Q: What is the starting design, and how does it sit?

A: It is a nanobody against a helix-turn-helix transcriptional regulator from Priestia. Every structure and outcome here is computed, with no binder made or measured.

Target: MMNKTKKLYSYKRNEKLIQARKGRELTQKQTAAIFGTSRQYICQIERGERRPGPEFAEKLAKFFAMSVQDLR

Starting nanobody: QVQLQESGGGLVQPGGSLRLSCAASGRTFRIIFMGWFRQAPGKGREFVASILGRNGRTDYTDSVKGRFTISRDNAKNTMYLQMNNLKPEDTATYYCARLEREDDDDDGPAELHWGQGTQVTVSS

In silico complex, binder last:
């Protein structure tokens, strides 16, 4: 039986990034391919489980027309 | 496999114009995404402009909006980047990129193909 406490800890979803990707009509897999990374890493960034490093954050910001502050 | 070849780079004065071409050859498939990226010495490769294959939507990084225009000629299997009002900060190696899908399966393979690059130098 799944432990209910996993539902209580929260990562802050990056809704700006999710909407930017969806606005470009790109899947996580397609986005990952564009940046030479894994779909899992894109998913983790979007869910707030991982914070992109400074260089990758700049690449994402320029691609999605976001500030680096929105990604880190 | 698709092969991409860029051309049209060169040395130009500030305020000048260049038109880059990206010709695709070999076995090609349904296009999801086409784009231009650039890399200045000592920096990472960064996005410049793109066309979505499905609906033809174009997107640009902020620093080139209003100056650069991406386009394609499907009959020639060629993508273009018209660069106007060039600035020294546009100096870079420009790469075209193309993301294709062999079928309509959303879970199918997706692989980005790159050209070999063309140099653009903007200097007085």
């Amino acid at each position: 039986m799944m432990n209910k406490t996993k539902k209580l800890y929260s990562y802050k979803r990056n809704e700006k990034l999710i909407q930017a990707r969806k606005g470009r009509e790109l899947t996580q897999k397609q986005t990952a391919a564009i940046f030479g990374t894994s779909r899992q890493y894109i998913c983790q960034i979007e869910r707030g489980e991982r914070r992109p490093g400074p260089e990758f954050a700049e690449k994402l910001a320029k691609f999605f027309a976001m500030s680096v502050q929105d990604l880190r | 496999q698709v092969q991409l070849q860029e051309s049209g780079g060169g040395l130009v004065q500030p305020g000048g114009s260049l038109r880059l071409s990206c010709a695709a050859s070999g076995r090609t498939f349904r296009i999801i995404f086409m784009g231009w990226f650039r890399q200045a010495p000592g920096k990472g490769r960064e996005f410049v402009a793109s066309i979505l294959g499905r609906n033809g939507r174009t997107d640009y990084t902020d620093s080139v909006k209003g100056r650069f225009t991406i386009s394609r000629d499907n009959a020639k299997n060629t993508m273009y980047l018209q660069m106007n009002n060039l600035k020294p900060e546009d100096t870079a190696t420009y790469y075209c990129a193309r993301l294709e899908r062999e079928d309509d399966d959303d879970d199918g393979p997706a692989e980005l193909h790159w050209g070999q690059g063309t140099q653009v130098t903007v200097s007085s």

Numbering is sequential along each chain, and residues are the binder's unless assigned to the target. Phe33, Phe37, Phe47 and Leu112 cover a hydrophobic patch formed by target Ile34 and Phe63. CDR2 meets the target's Gly23, Arg24 and Glu25, while CDR3 reaches its Lys29 and Gln30.

Q: What do N55R, A110V and E111S do together?

A: Predicted affinity decreases sharply. Asn55 in CDR2 hydrogen-bonds to target Glu25, while in CDR3 Ala110 grazes target Lys29 and Ala33, and Glu111 has no steady contact. The variant has no reliable pose, and no single swap can be blamed.

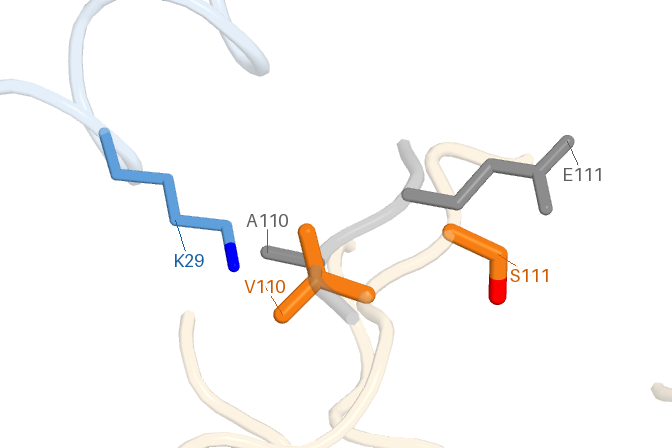
A110V and E111S near target Lys29, overlaid on the earlier pose, with old side chains gray, new ones orange and target residues blue. These views use one predicted model apiece and draw its polar contacts as dashes; the text goes by what most predictions agree on, which may be fewer bonds.

Q: And S50T, D59E and D107E?

A: They score far below the baseline, with no dependable placement. In CDR2, Ser50 brushes target Arg24 and Asp59 salt-bridges it; in CDR3, Asp107 makes a backbone hydrogen bond to target Lys29. Charges are preserved, so shape may be the problem.

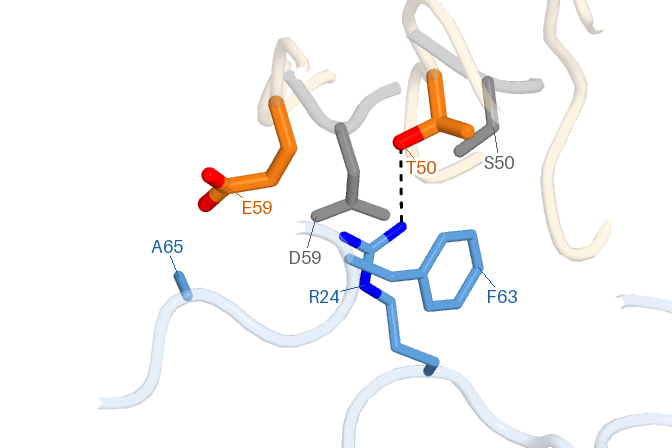
D59E and S50T with target Arg24 and Phe63.

Q: What about P109E in CDR3?

A: The predicted effect is negative. Pro109 hardly touches target Lys29. Glutamate could pair with that lysine, but the pose becomes uncertain, perhaps because proline's rigidity shapes the loop.

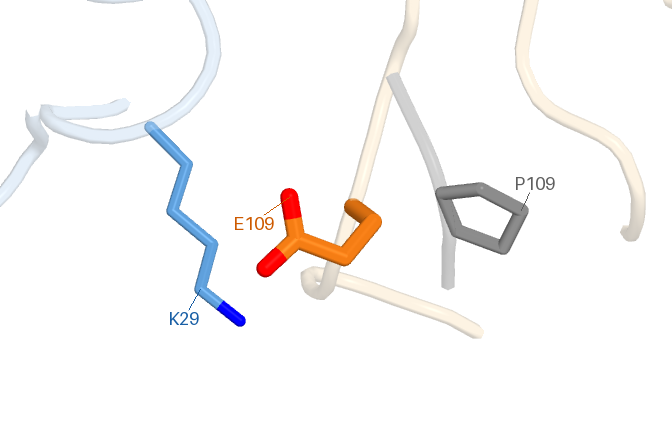
P109E beside target Lys29.

Q: How do R54Y, R57W and D59T fare in CDR2?

A: They make a much poorer predicted binder, without a trustworthy pose. The swaps remove salt bridges from Arg54 to target Glu25 and Asp59 to target Arg24. They also replace Arg57, which hydrogen-bonds to the target's Gly23 backbone despite the like-charged Arg24 nearby.

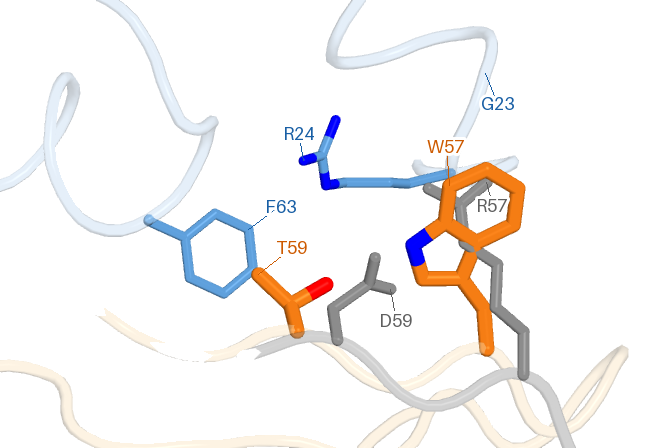
R57W and D59T with target Gly23 and Arg24.

Q: What happens with F33R in CDR1?

A: Predicted affinity decreases steeply. Phe33 rests against target Ile34 and Phe63. Arginine leaves the pose unresolved, probably because a charge suits that oily patch poorly.

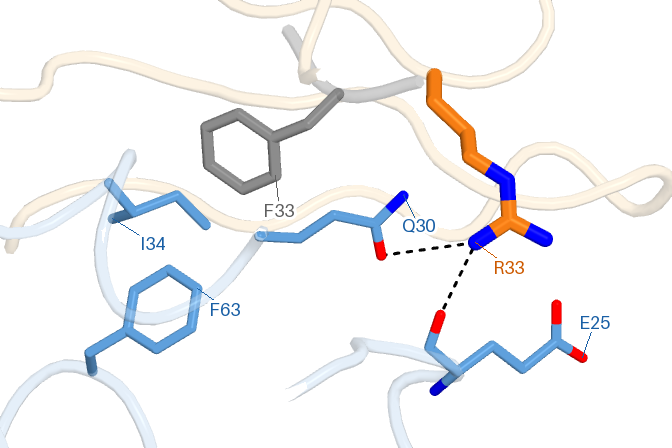
F33R with target Ile34 and Phe63.

Q: And S50T with D59N and L99Y?

A: The predicted effect is strongly negative, and no clear pose emerges. Besides altering Ser50, this trial removes the charge pairing Asp59 with target Arg24 and enlarges CDR3's Leu99, which lies against target Gln30. Their separate costs are unknown.

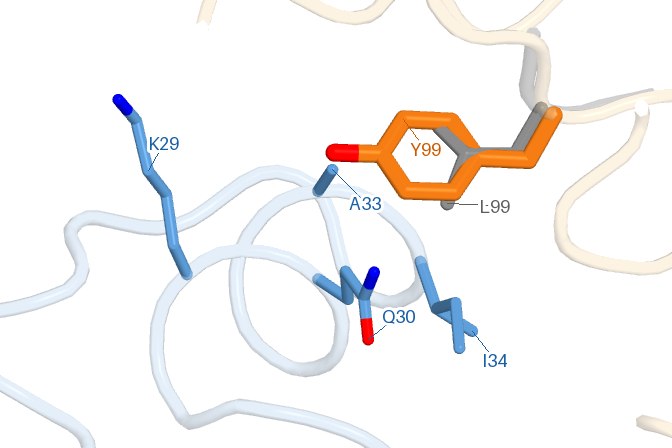
L99Y near target Gln30 and Ile34.

Q: What does S50F do?

A: It scores below the baseline. Where serine only brushes target Arg24, phenylalanine packs against both that residue and target Phe63. However, Asp59 loses its packing on target Arg24, as does framework Glu46 on target Lys62, suggesting that the ring displaces existing contacts.

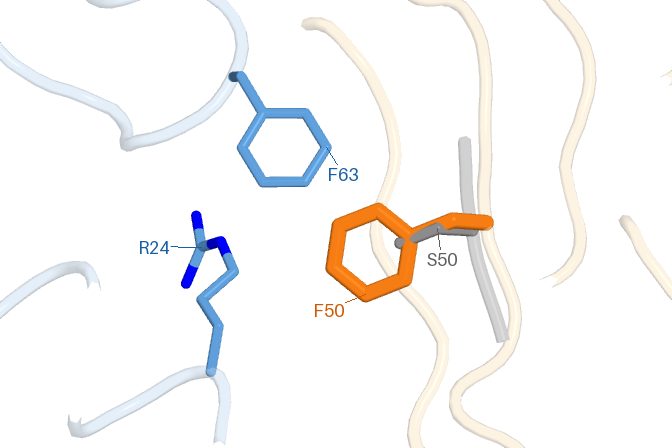
S50F with target Arg24 and Phe63.

Q: How about L52W in CDR2?

A: This is a far poorer predicted binder. Leu52 lies against target Glu25, and tryptophan yields no settled pose. Its double ring may be too bulky here.

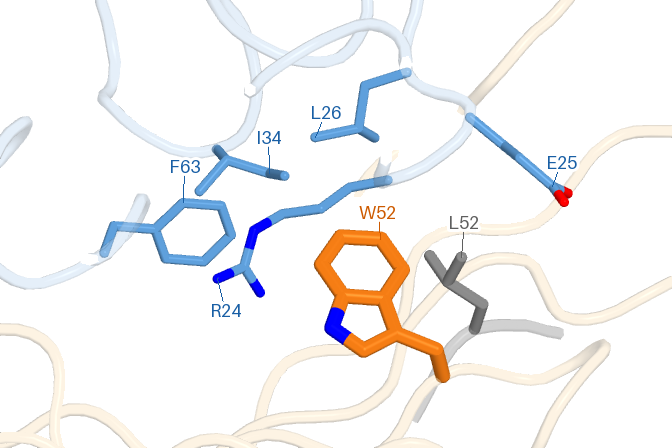
L52W near target Arg24, Glu25 and Leu26.

Q: And L112E in CDR3?

A: Predicted affinity decreases greatly. Leu112 covers target Ile34, and with glutamate the placement becomes unreliable. Burying an acid against a hydrocarbon side chain is likely costly.

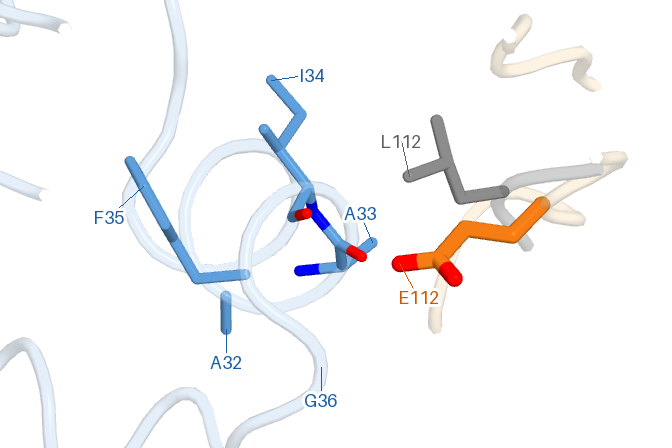
L112E near target Ala33 and Ile34, overlaid on the earlier pose.

Q: What does S50T do alone?

A: It scores far below the baseline. One added methyl group near target Arg24 leaves no convincing pose, which serine's slight contact does not explain. This swap could account for both earlier losses that include it, leaving its companions unjudged.

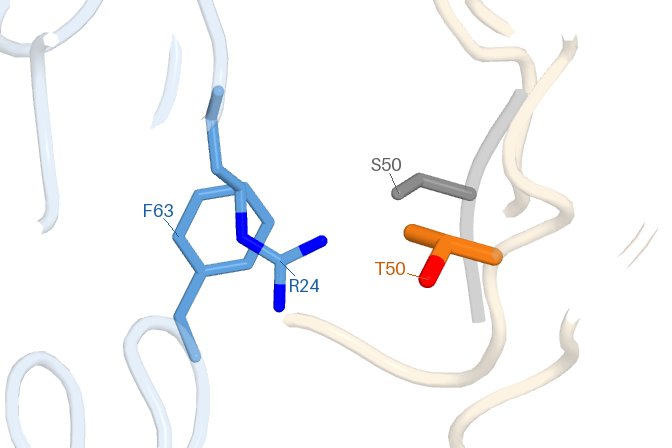
S50T with target Arg24 and Phe63.

Q: And R54T alone?

A: The predicted effect is negative, and the pose is uncertain. Threonine lacks the reach and charge with which Arg54 pairs with target Glu25, a possible reason for the loss.

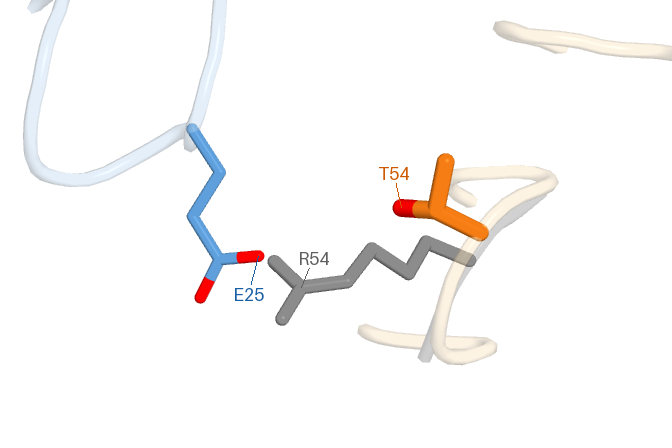
R54T beside target Glu25.

Q: What about A110V alone?

A: Predicted affinity increases, and this becomes the baseline. Alanine only grazes target Lys29 and Ala33, whereas valine packs against the lysine, plausibly along its hydrocarbon stem. Leu99 also gains contact with target Ile34. The first trial's loss therefore seems to involve N55R or E111S.

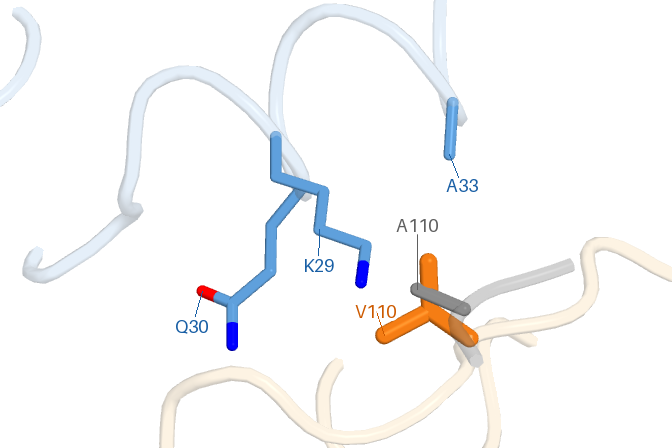
A110V with target Lys29, Gln30 and Ala33.

Q: With Val110 in place, what does S50I do?

A: It gives a much poorer predicted binder, lacking a reliable pose. In this baseline Ser50 hydrogen-bonds to target Arg24, which isoleucine's side chain cannot do. Threonine keeps a hydroxyl yet also fares badly, so branching near the backbone may matter too.

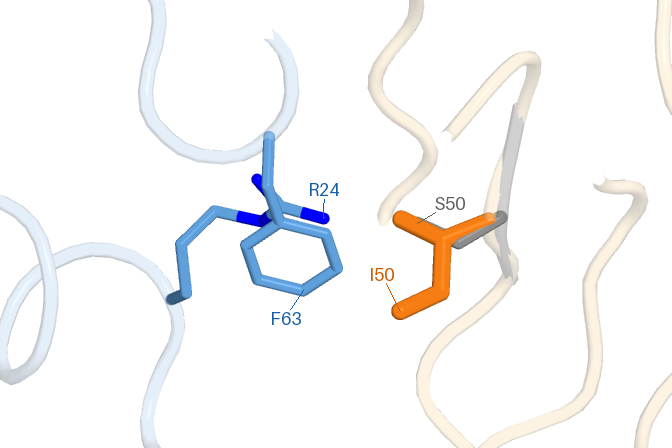
S50I near target Arg24 and Phe63, overlaid on the earlier pose.

Q: And L52T?

A: It scores about level with the baseline and is not kept. Position 52 trades packing on target Glu25 for target Leu26. Val110 gains contact with target Gln30, while Arg54 loses its salt bridge to target Glu25, so that bridge appears dispensable here.

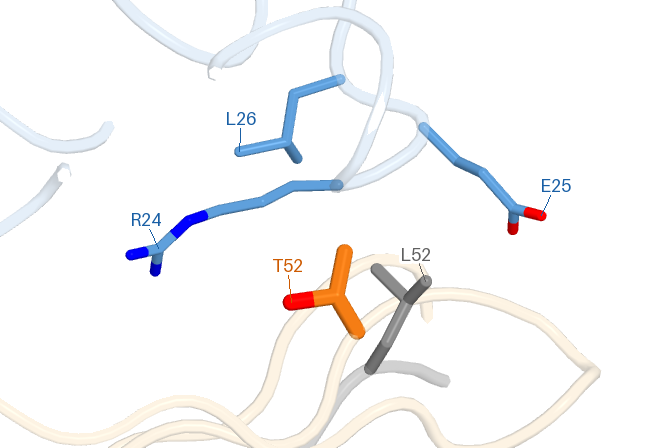
L52T with target Arg24, Glu25 and Leu26.

Q: What comes of F29G, N55G and E111S?

A: Predicted affinity decreases sharply, and the pose is unresolved. Asn55's side chain, which hydrogen-bonds to target Glu25, is gone. Neither CDR1's Phe29 nor Glu111 steadily touches the target, but the new glycines might loosen their loops.

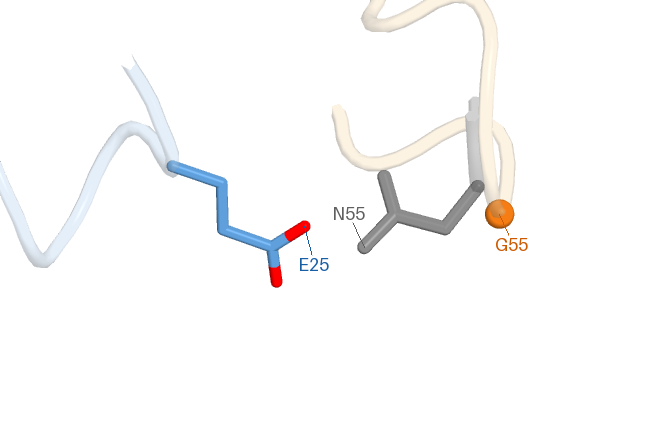
N55G beside target Glu25.

Q: And F33L, L52S and L112T?

A: The predicted effect is heavily negative, with no dependable pose. All three side chains shrink: Phe33 against target Ile34 and Phe63, Leu52 against target Glu25, and Leu112 against target Ile34. Thinner hydrophobic coverage is a plausible cause.

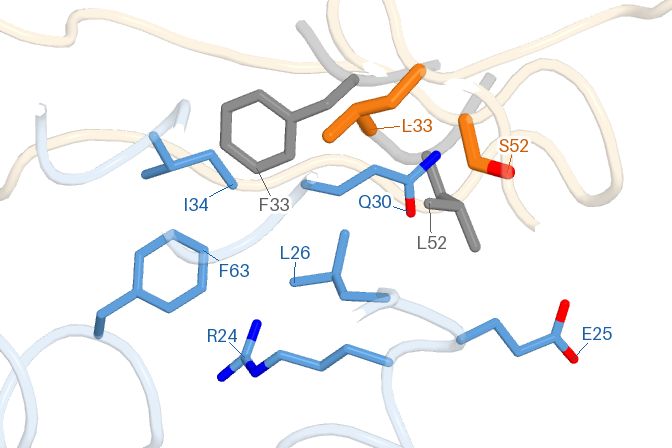
F33L and L52S with target Glu25, Ile34 and Phe63.

Q: How do M34L, L52T and R101L fare together?

A: They make a better predicted binder, and all are kept. Thr52 hydrogen-bonds to the target's Arg24 backbone, replacing leucine's packing on target Glu25. Arg54 exchanges its salt bridge with that glutamate for a backbone hydrogen bond. Position 34 in CDR1 still has no steady contact, and position 101 in CDR3 still only brushes target Gln30. Since L52T alone is neutral, credit goes to the combination.

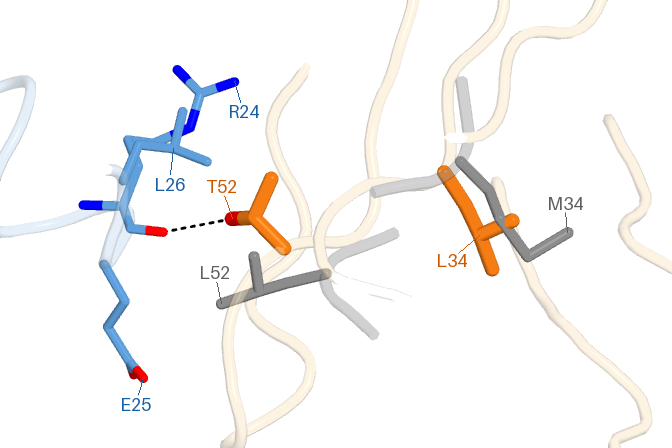
L52T and M34L with target Arg24, Glu25 and Leu26.

Q: Which design is best overall?

A: The one carrying M34L, L52T, R101L and A110V. It scores far above the start, with a confidently predicted interface.

Final nanobody: QVQLQESGGGLVQPGGSLRLSCAASGRTFRIIFLGWFRQAPGKGREFVASITGRNGRTDYTDSVKGRFTISRDNAKNTMYLQMNNLKPEDTATYYCARLELEDDDDDGPVELHWGQGTQVTVSS

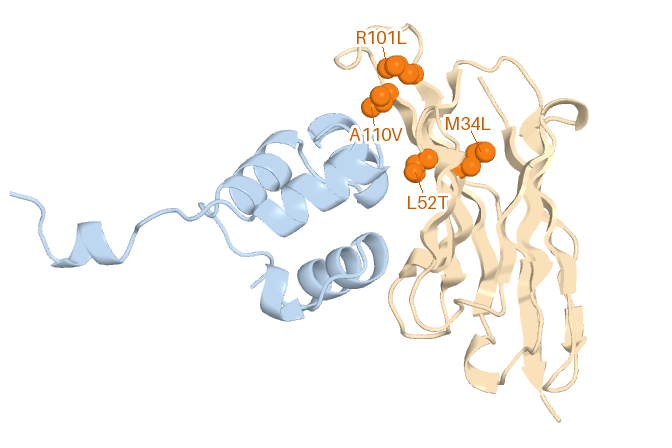
The final complex, target pale blue and binder pale orange, with side chains that differ from the start as orange spheres.

Q: What does this target want from a binder?

A: The predictions favor hydrophobic cover for target Ile34 and Phe63, supplied by Phe33, Phe47, Leu99 and Leu112. They favor polar partners for the target's Gly23 to Glu25 stretch: small Ser50, Thr52 in its final context, long Arg54 and Arg57, and acidic Asp59. At target Lys29, they favor Val110's compact packing, with Pro109 and the backbone hydrogen bonds of Asp107 and Gly108 retained. Glu46 pairs with target Lys62, though several of these contacts are never probed singly.

The predictions disfavor charges at 33 and 112, larger or branched side chains at 50, tryptophan at 52, threonine at 54 and glutamate at 109.